# Mutating a minibinder against an LprI-like protein

The target is the lysozyme inhibitor LprI-like N-terminal domain-containing protein from Aurantimonas sp. 22II-16-19i.

Target sequence: MRRRPLARLSIMVAIIASGFGLQVTPTLAAEPAASDVAALRTCLEGSDEAACIGTLSDPCQERPDGSTTMGIAACLQEEQEAWDVILNERYKDAMSDARATDERLPEMGIDPDAAETLRAAQRAWIAYRDAECQRLYVANSEGTIRSIVYASCLNEMTARRAIDLRPQEM

Starting binder sequence: MKEEYREALRELLRIRRNPPASRIISRAVLRYFKHNGIVDKEEFREFKGLDPEEFYRRMKELLERKAQ

All structures and binding outcomes described here are computational predictions, not measurements.

## Helix 2 and the loop leading into it

The first mutant changes lysine 34 to arginine in the binder's helix 2, and it ranks higher than the starting design. Both side chains form a salt bridge with the target's Glu62, which binder Lys41 now touches too. Arginine spreads its charge over a broad, flat group that may pair more readily with a carboxylate. This mutant becomes the baseline, the best design so far, on which the next is built.

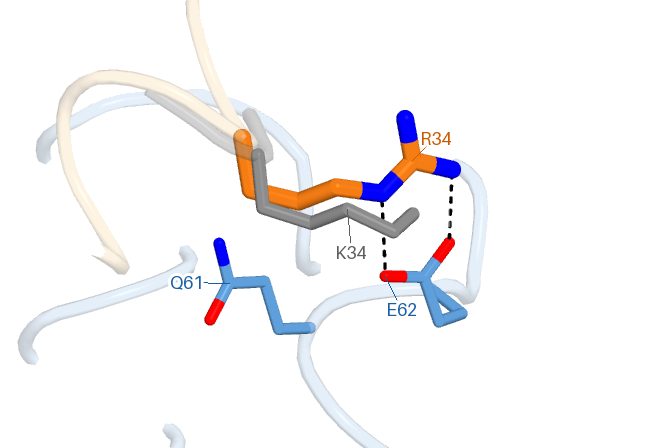
Lysine 34 to arginine beside target Gln61 and Glu62, with the old side chain in gray, the new one in orange and target residues in blue. Dashes in these pictures mark polar contacts in a single prediction; the text goes by what most predictions agree on, which may be fewer bonds.

Mutating alanine 28 to phenylalanine, also in helix 2, makes the modelled interface deteriorate sharply. Ala28 rests its methyl group against the target's Ile148 and Val149, whereas the mutant cannot be placed on the target with confidence. An aromatic ring probably needs more room than this spot offers, and Ala28 stays.

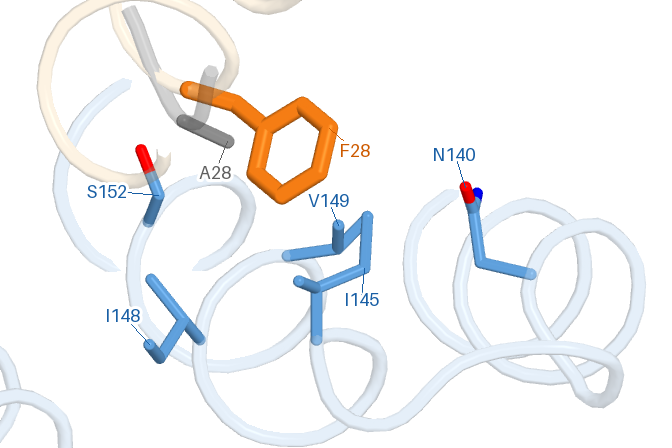
Alanine 28 to phenylalanine, with target Asn140, Ile145, Ile148, Val149 and Ser152.

Further along the helix, histidine 35 to methionine is predicted to strengthen binding. The histidine hydrogen-bonds to the backbone of target Ser67 and touches Thr68 and Ile72. Methionine gives up that bond but lies against Ser67, Thr68, Thr69 and Ile72, suggesting that a flexible, nonpolar chain fits this surface better. Met35 joins the baseline.

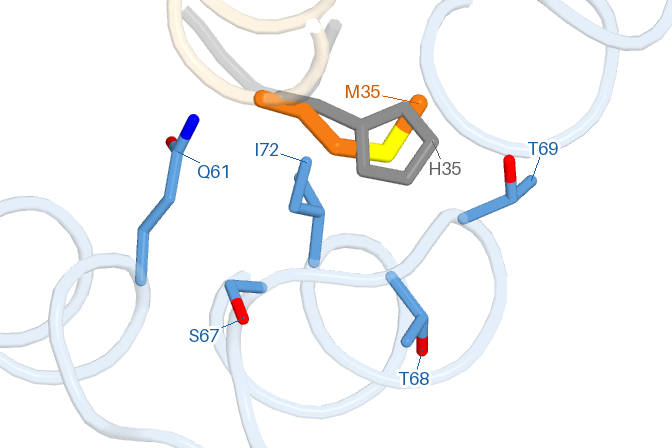
Histidine 35 to methionine, with target Gln61, Ser67, Thr68, Thr69 and Ile72.

With proline 19 to glutamine, in the loop before helix 2, the modelled interface improves. Proline makes no lasting contact, while glutamine's amide hydrogen-bonds to the target's Asn140. Binder Arg23 also gains a hydrogen bond to the backbone of target Ala50. The gain may come from these bonds or from a loop freed of proline's rigid ring. Gln19 is carried forward.

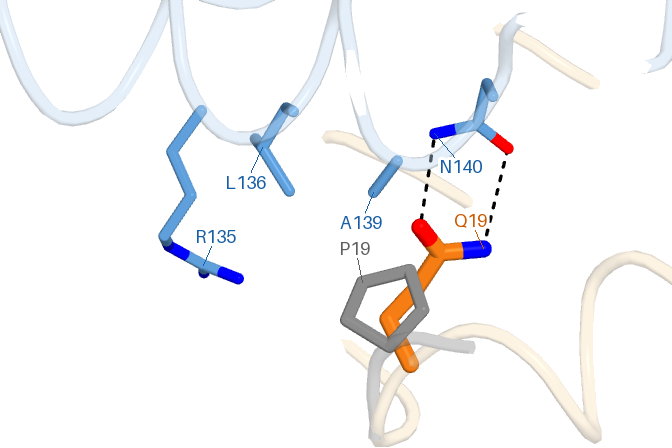
Proline 19 to glutamine, with target Arg135, Leu136, Ala139 and Asn140.

## The face opposite the target's Leu136 to Val149

Isoleucine 25 to arginine, early in helix 2, is predicted to be deleterious. Isoleucine sits against the target's Leu136 and Val149, but arginine only grazes Leu136. A long, charged side chain seems a poor cover for this hydrophobic patch, and the baseline keeps Ile25.

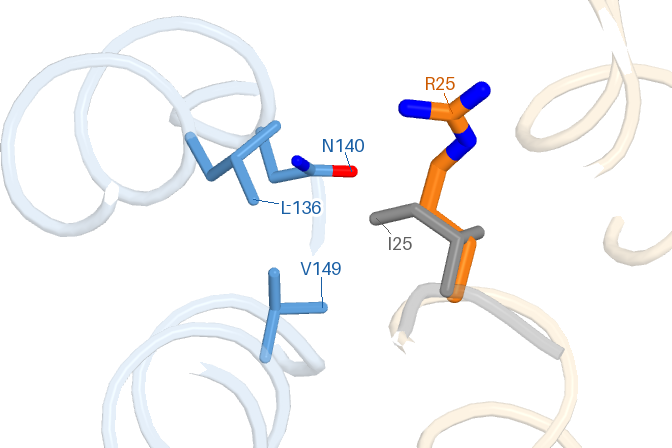
Isoleucine 25 to arginine, with target Leu136, Asn140 and Val149.

The mutant with alanine 28 to aspartate ranks lower than the baseline. Aspartate hydrogen-bonds to target Gln61 and Ser152 and touches Leu76 and Ile148, leaving Val149. The binder shifts as well: its Glu11 reaches the target's Gly143 to Ile145, while its Gln19 loses Asn140 and its Arg23 loses Glu156. Fitting a larger, charged group here apparently costs more than the new hydrogen bonds return, so the mutation is dropped.

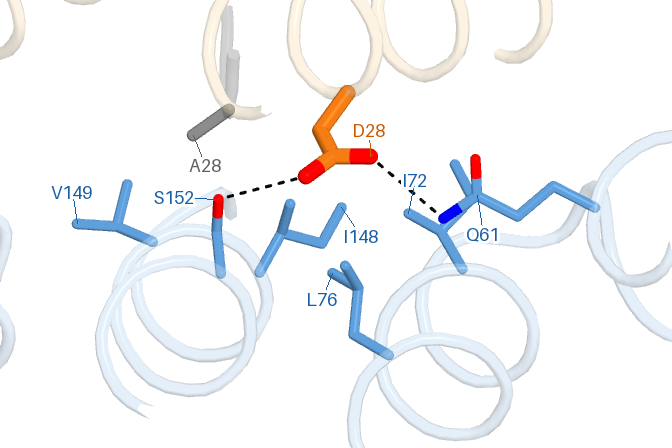
Alanine 28 to aspartate, with target Gln61, Ile72, Leu76, Ile148, Val149 and Ser152.

Together, isoleucine 25 to threonine and phenylalanine 44 to leucine are predicted to weaken binding. The smaller, polar Thr25 no longer holds target Leu136 and Val149. In helix 3, Phe44 leans on target Asp58, whereas leucine merely brushes Glu62. New contacts from binder Asn18 to the backbone of target Ala139, and from binder Gln19 to target Leu136, do not appear to compensate. Either mutation could be responsible, and neither is kept.

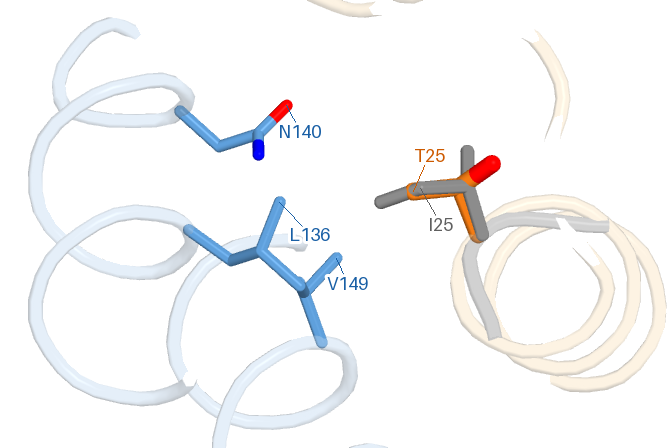
Isoleucine 25 to threonine, with target Leu136, Asn140 and Val149.

In helix 1, glutamate 11 to aspartate is predicted to be neutral. Glutamate only skims the target's Ile145, and the shorter aspartate makes no persistent contact, so little seems to be at stake. A salt bridge appears between binder Arg14 and target Glu142 without lifting the ranking. The baseline is unchanged.

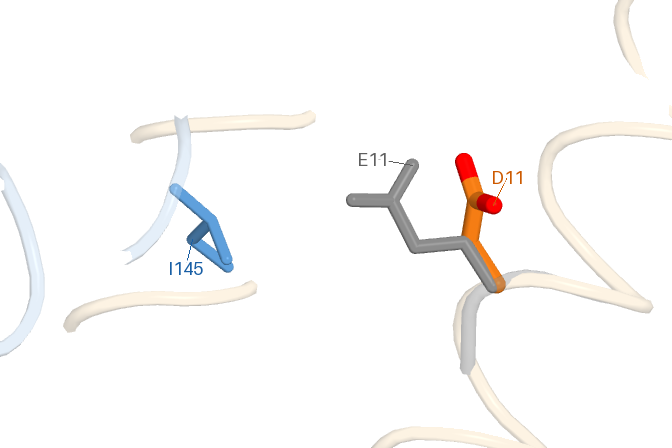
Glutamate 11 to aspartate, with target Ile145.

When valine 29 to lysine is combined with tyrosine 32 to leucine, both in helix 2, the modelled interface deteriorates. Lys29 makes fuller contact with target Ile145 than valine does. Leu32 still meets target Ile145 and Ile148 but, lacking a hydroxyl, loses tyrosine's hydrogen bond to Thr144. Binder Ile15 also parts from target Ile145, among other rearrangements. The missing bond and a charge beside a hydrophobic residue are both plausible causes, and the pair is set aside.

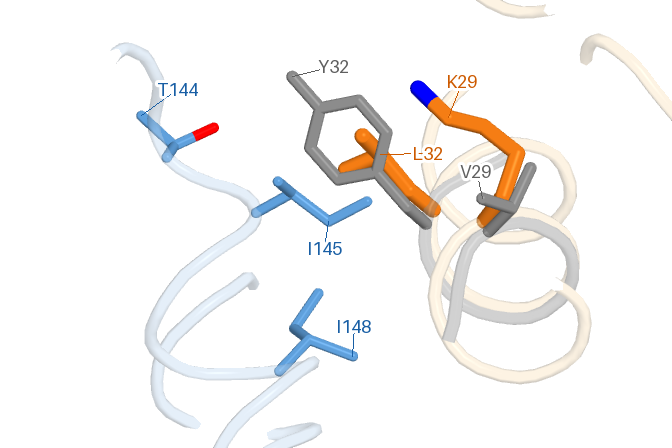
Tyrosine 32 to leucine and valine 29 to lysine, with target Thr144, Ile145 and Ile148.

## Around the target's Glu156 and Glu62

Near the start of helix 2, isoleucine 24 to phenylalanine ranks lower. Isoleucine contacts the target's Cys153 and Glu156, and the ring adds Leu136 and Met157. However, binder Arg23 loses its hydrogen bond to target Ala50 and its salt bridge with Glu156, and ends up near the like-charged target Arg160. Binder Met35 also loses target Thr69. The added bulk may unsettle other contacts, so Ile24 remains.

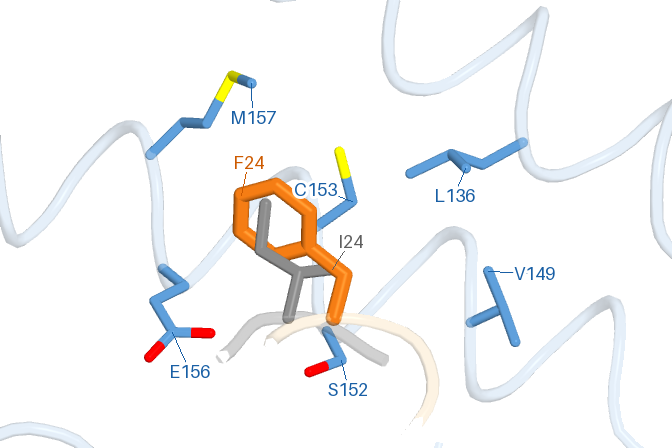
Isoleucine 24 to phenylalanine, with target Leu136, Val149, Ser152, Cys153, Glu156 and Met157.

The next mutant carries asparagine 18 to leucine and alanine 28 to leucine, and it ranks far below the baseline. Asn18, in helix 1, only lightly touches target Ala139 and Asn140, while Ala28 is seated against target Ile148 and Val149. The mutant has no reliable bound arrangement. Crowding at position 28 would echo the phenylalanine result, though a role for Leu18 cannot be excluded. Both mutations are discarded.

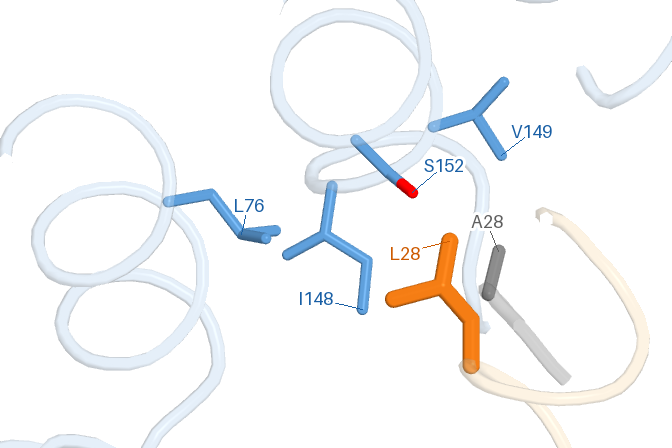
Alanine 28 to leucine, with target Leu76, Ile148, Val149 and Ser152.

Changing arginine 23 to tyrosine in helix 2 is predicted to weaken binding. Arginine hydrogen-bonds to the backbone of target Ala50 and forms a salt bridge with Glu156, whereas tyrosine makes only glancing contact with Glu156 and Arg160. An uncharged ring apparently cannot replace those interactions, and Arg23 is retained.

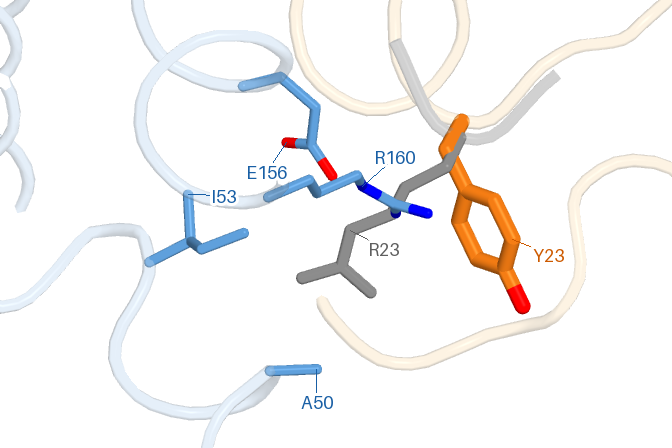
Arginine 23 to tyrosine, with target Ala50, Ile53, Glu156 and Arg160.

Arginine 34 to methionine is predicted to be deleterious. Methionine still touches the target's Glu62 but cannot form a salt bridge with it. Binder Lys41 takes up that pairing, and binder Arg14 pairs with target Glu142, yet the mutant is not kept. Taken with the earlier lysine comparison, this suggests that position 34 benefits from a positive charge, best supplied by arginine.

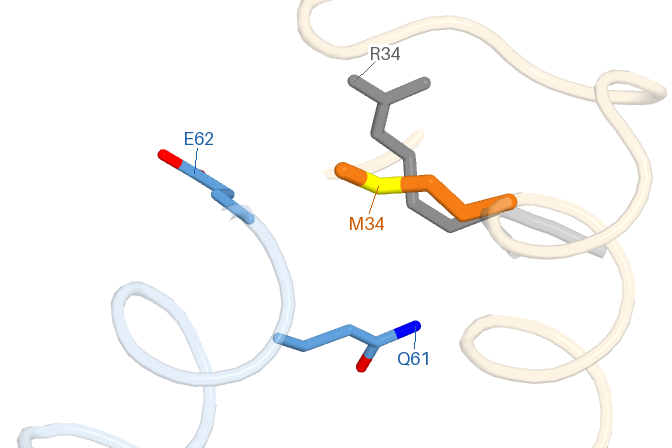
Arginine 34 to methionine, with target Gln61 and Glu62.

## The first turns of helix 2

Isoleucine 25 to valine leaves the ranking about the same. Valine, one carbon smaller, loosens the contact with target Leu136 and Val149 and brushes Asn140. Binder Ile24 now reaches target Leu136, while binder Arg23 loses its bond to target Ala50. Valine may be tolerated because, unlike arginine or threonine, it remains branched and wholly nonpolar. The baseline stays with isoleucine.

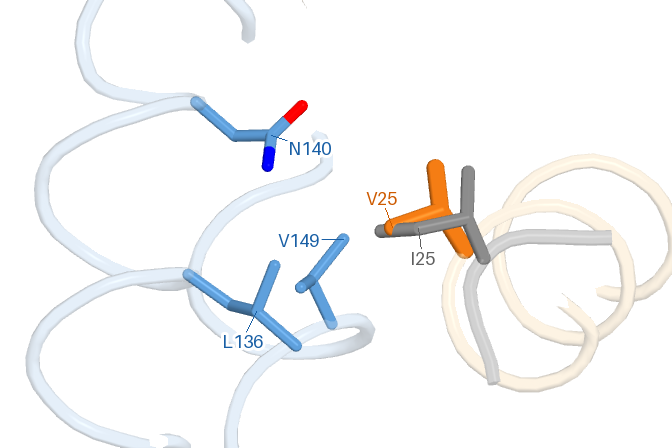
Isoleucine 25 to valine, with target Leu136, Asn140 and Val149.

The modelled interface improves with arginine 27 to tyrosine and tyrosine 56 to phenylalanine. Arg27 hydrogen-bonds to the backbone of target Ile53 and forms a salt bridge with Glu156. Tyr27 trades the salt bridge for packing against Ile53 and a hydrogen bond to target Asp58, while keeping the backbone bond. Binder Arg31 loses a hydrogen bond to target Gln61. Position 56, in the binder's helix 4, makes no lasting target contact either way, so Tyr27 is the likelier contributor, but neither mutation is tested alone. Both enter the baseline.

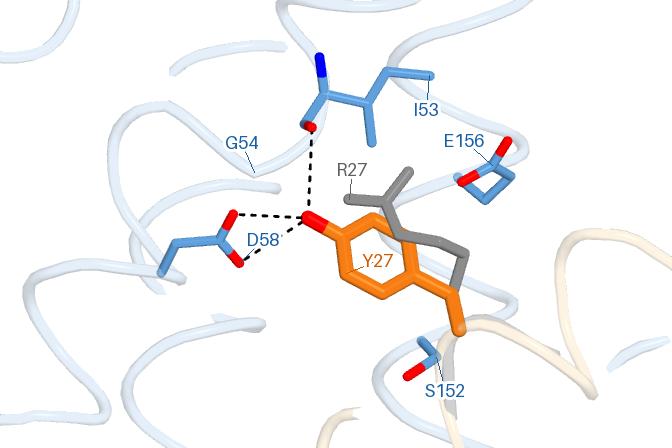
Arginine 27 to tyrosine, with target Ile53, Gly54, Asp58, Ser152 and Glu156.

A mutant with isoleucine 24 to methionine ranks lower. Methionine keeps the contacts with target Cys153 and Glu156 and adds Ser152, and binder Asn18 and Gln19 gain contacts around target Leu136 to Asn140. Binder Arg23, however, no longer lies against target Glu156. The contacts do not clearly explain the decline, though phenylalanine here also disturbs Arg23. Ile24 is kept.

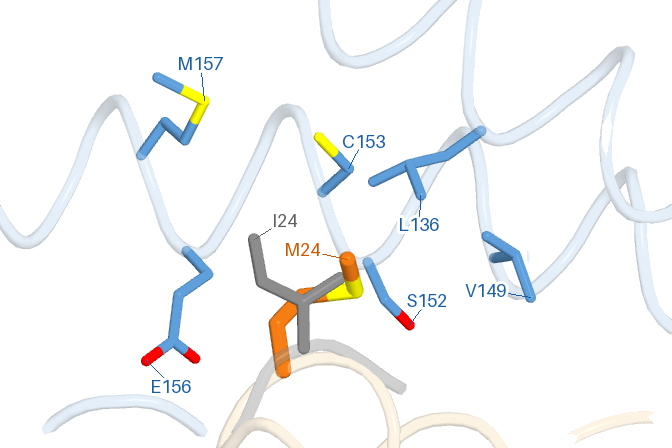
Isoleucine 24 to methionine, with target Leu136, Val149, Ser152, Cys153, Glu156 and Met157.

Alanine 28 to tyrosine is predicted to be strongly deleterious. Alanine's close fit against target Ile148 and Val149 gives way to a complex that cannot be modelled with confidence. As with phenylalanine, the ring is probably too large, and the baseline stands.

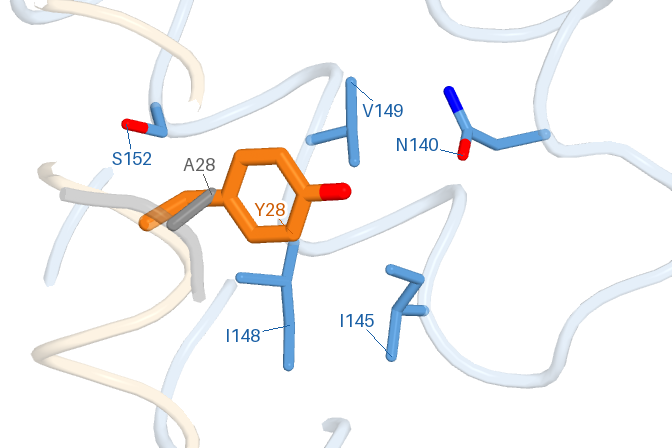
Alanine 28 to tyrosine, with target Asn140, Ile145, Ile148, Val149 and Ser152.

## The complete interface

The best design carries proline 19 to glutamine, arginine 27 to tyrosine, lysine 34 to arginine, histidine 35 to methionine and tyrosine 56 to phenylalanine. It ranks far higher than the starting design, and its interface is predicted with confidence.

Final binder sequence: MKEEYREALRELLRIRRNQPASRIISYAVLRYFRMNGIVDKEEFREFKGLDPEEFFRRMKELLERKAQ

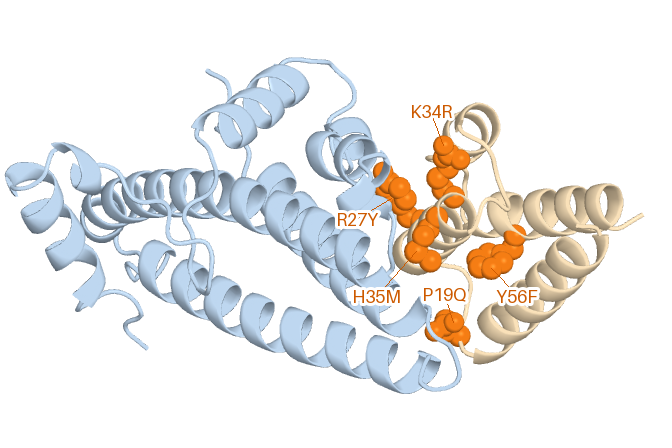
The whole final complex, with the target in pale blue, the binder in pale orange and the side chains that differ from the start as orange spheres.

The predictions favor a binder whose helix 2 presents well-fitted nonpolar side chains to the target. That means alanine at 28 against target Ile148 and Val149, isoleucine or valine at 25 near Leu136, isoleucine at 24 against Cys153, and methionine at 35 along Ser67 to Thr69 and Ile72. Binder Tyr32 combines packing against target Ile145 and Ile148 with a hydrogen bond to Thr144, although it is never mutated alone.

Around these, the models favor arginines at 23 and 34 for the target's Glu156 and Glu62, and glutamine at 19 for its Asn140. Tyrosine at 27, spanning target Ile53 and Asp58, is supported only in combination with binder Phe56. Binder Arg31 lies against target Gln61, Ile72, Leu76 and Ile148 and hydrogen-bonds to Ser152, while binder Ile15 meets target Ile145, and binder Phe44 and Lys48 meet target Asp58. Their individual contributions are untested.

The predictions argue most strongly against bulk at position 28. They also disfavor aspartate there, arginine at 25, phenylalanine or methionine at 24, and removing the charge at 23 or 34. Extra contacts at a mutated position are no guarantee of a higher rank, particularly when other binder residues lose theirs.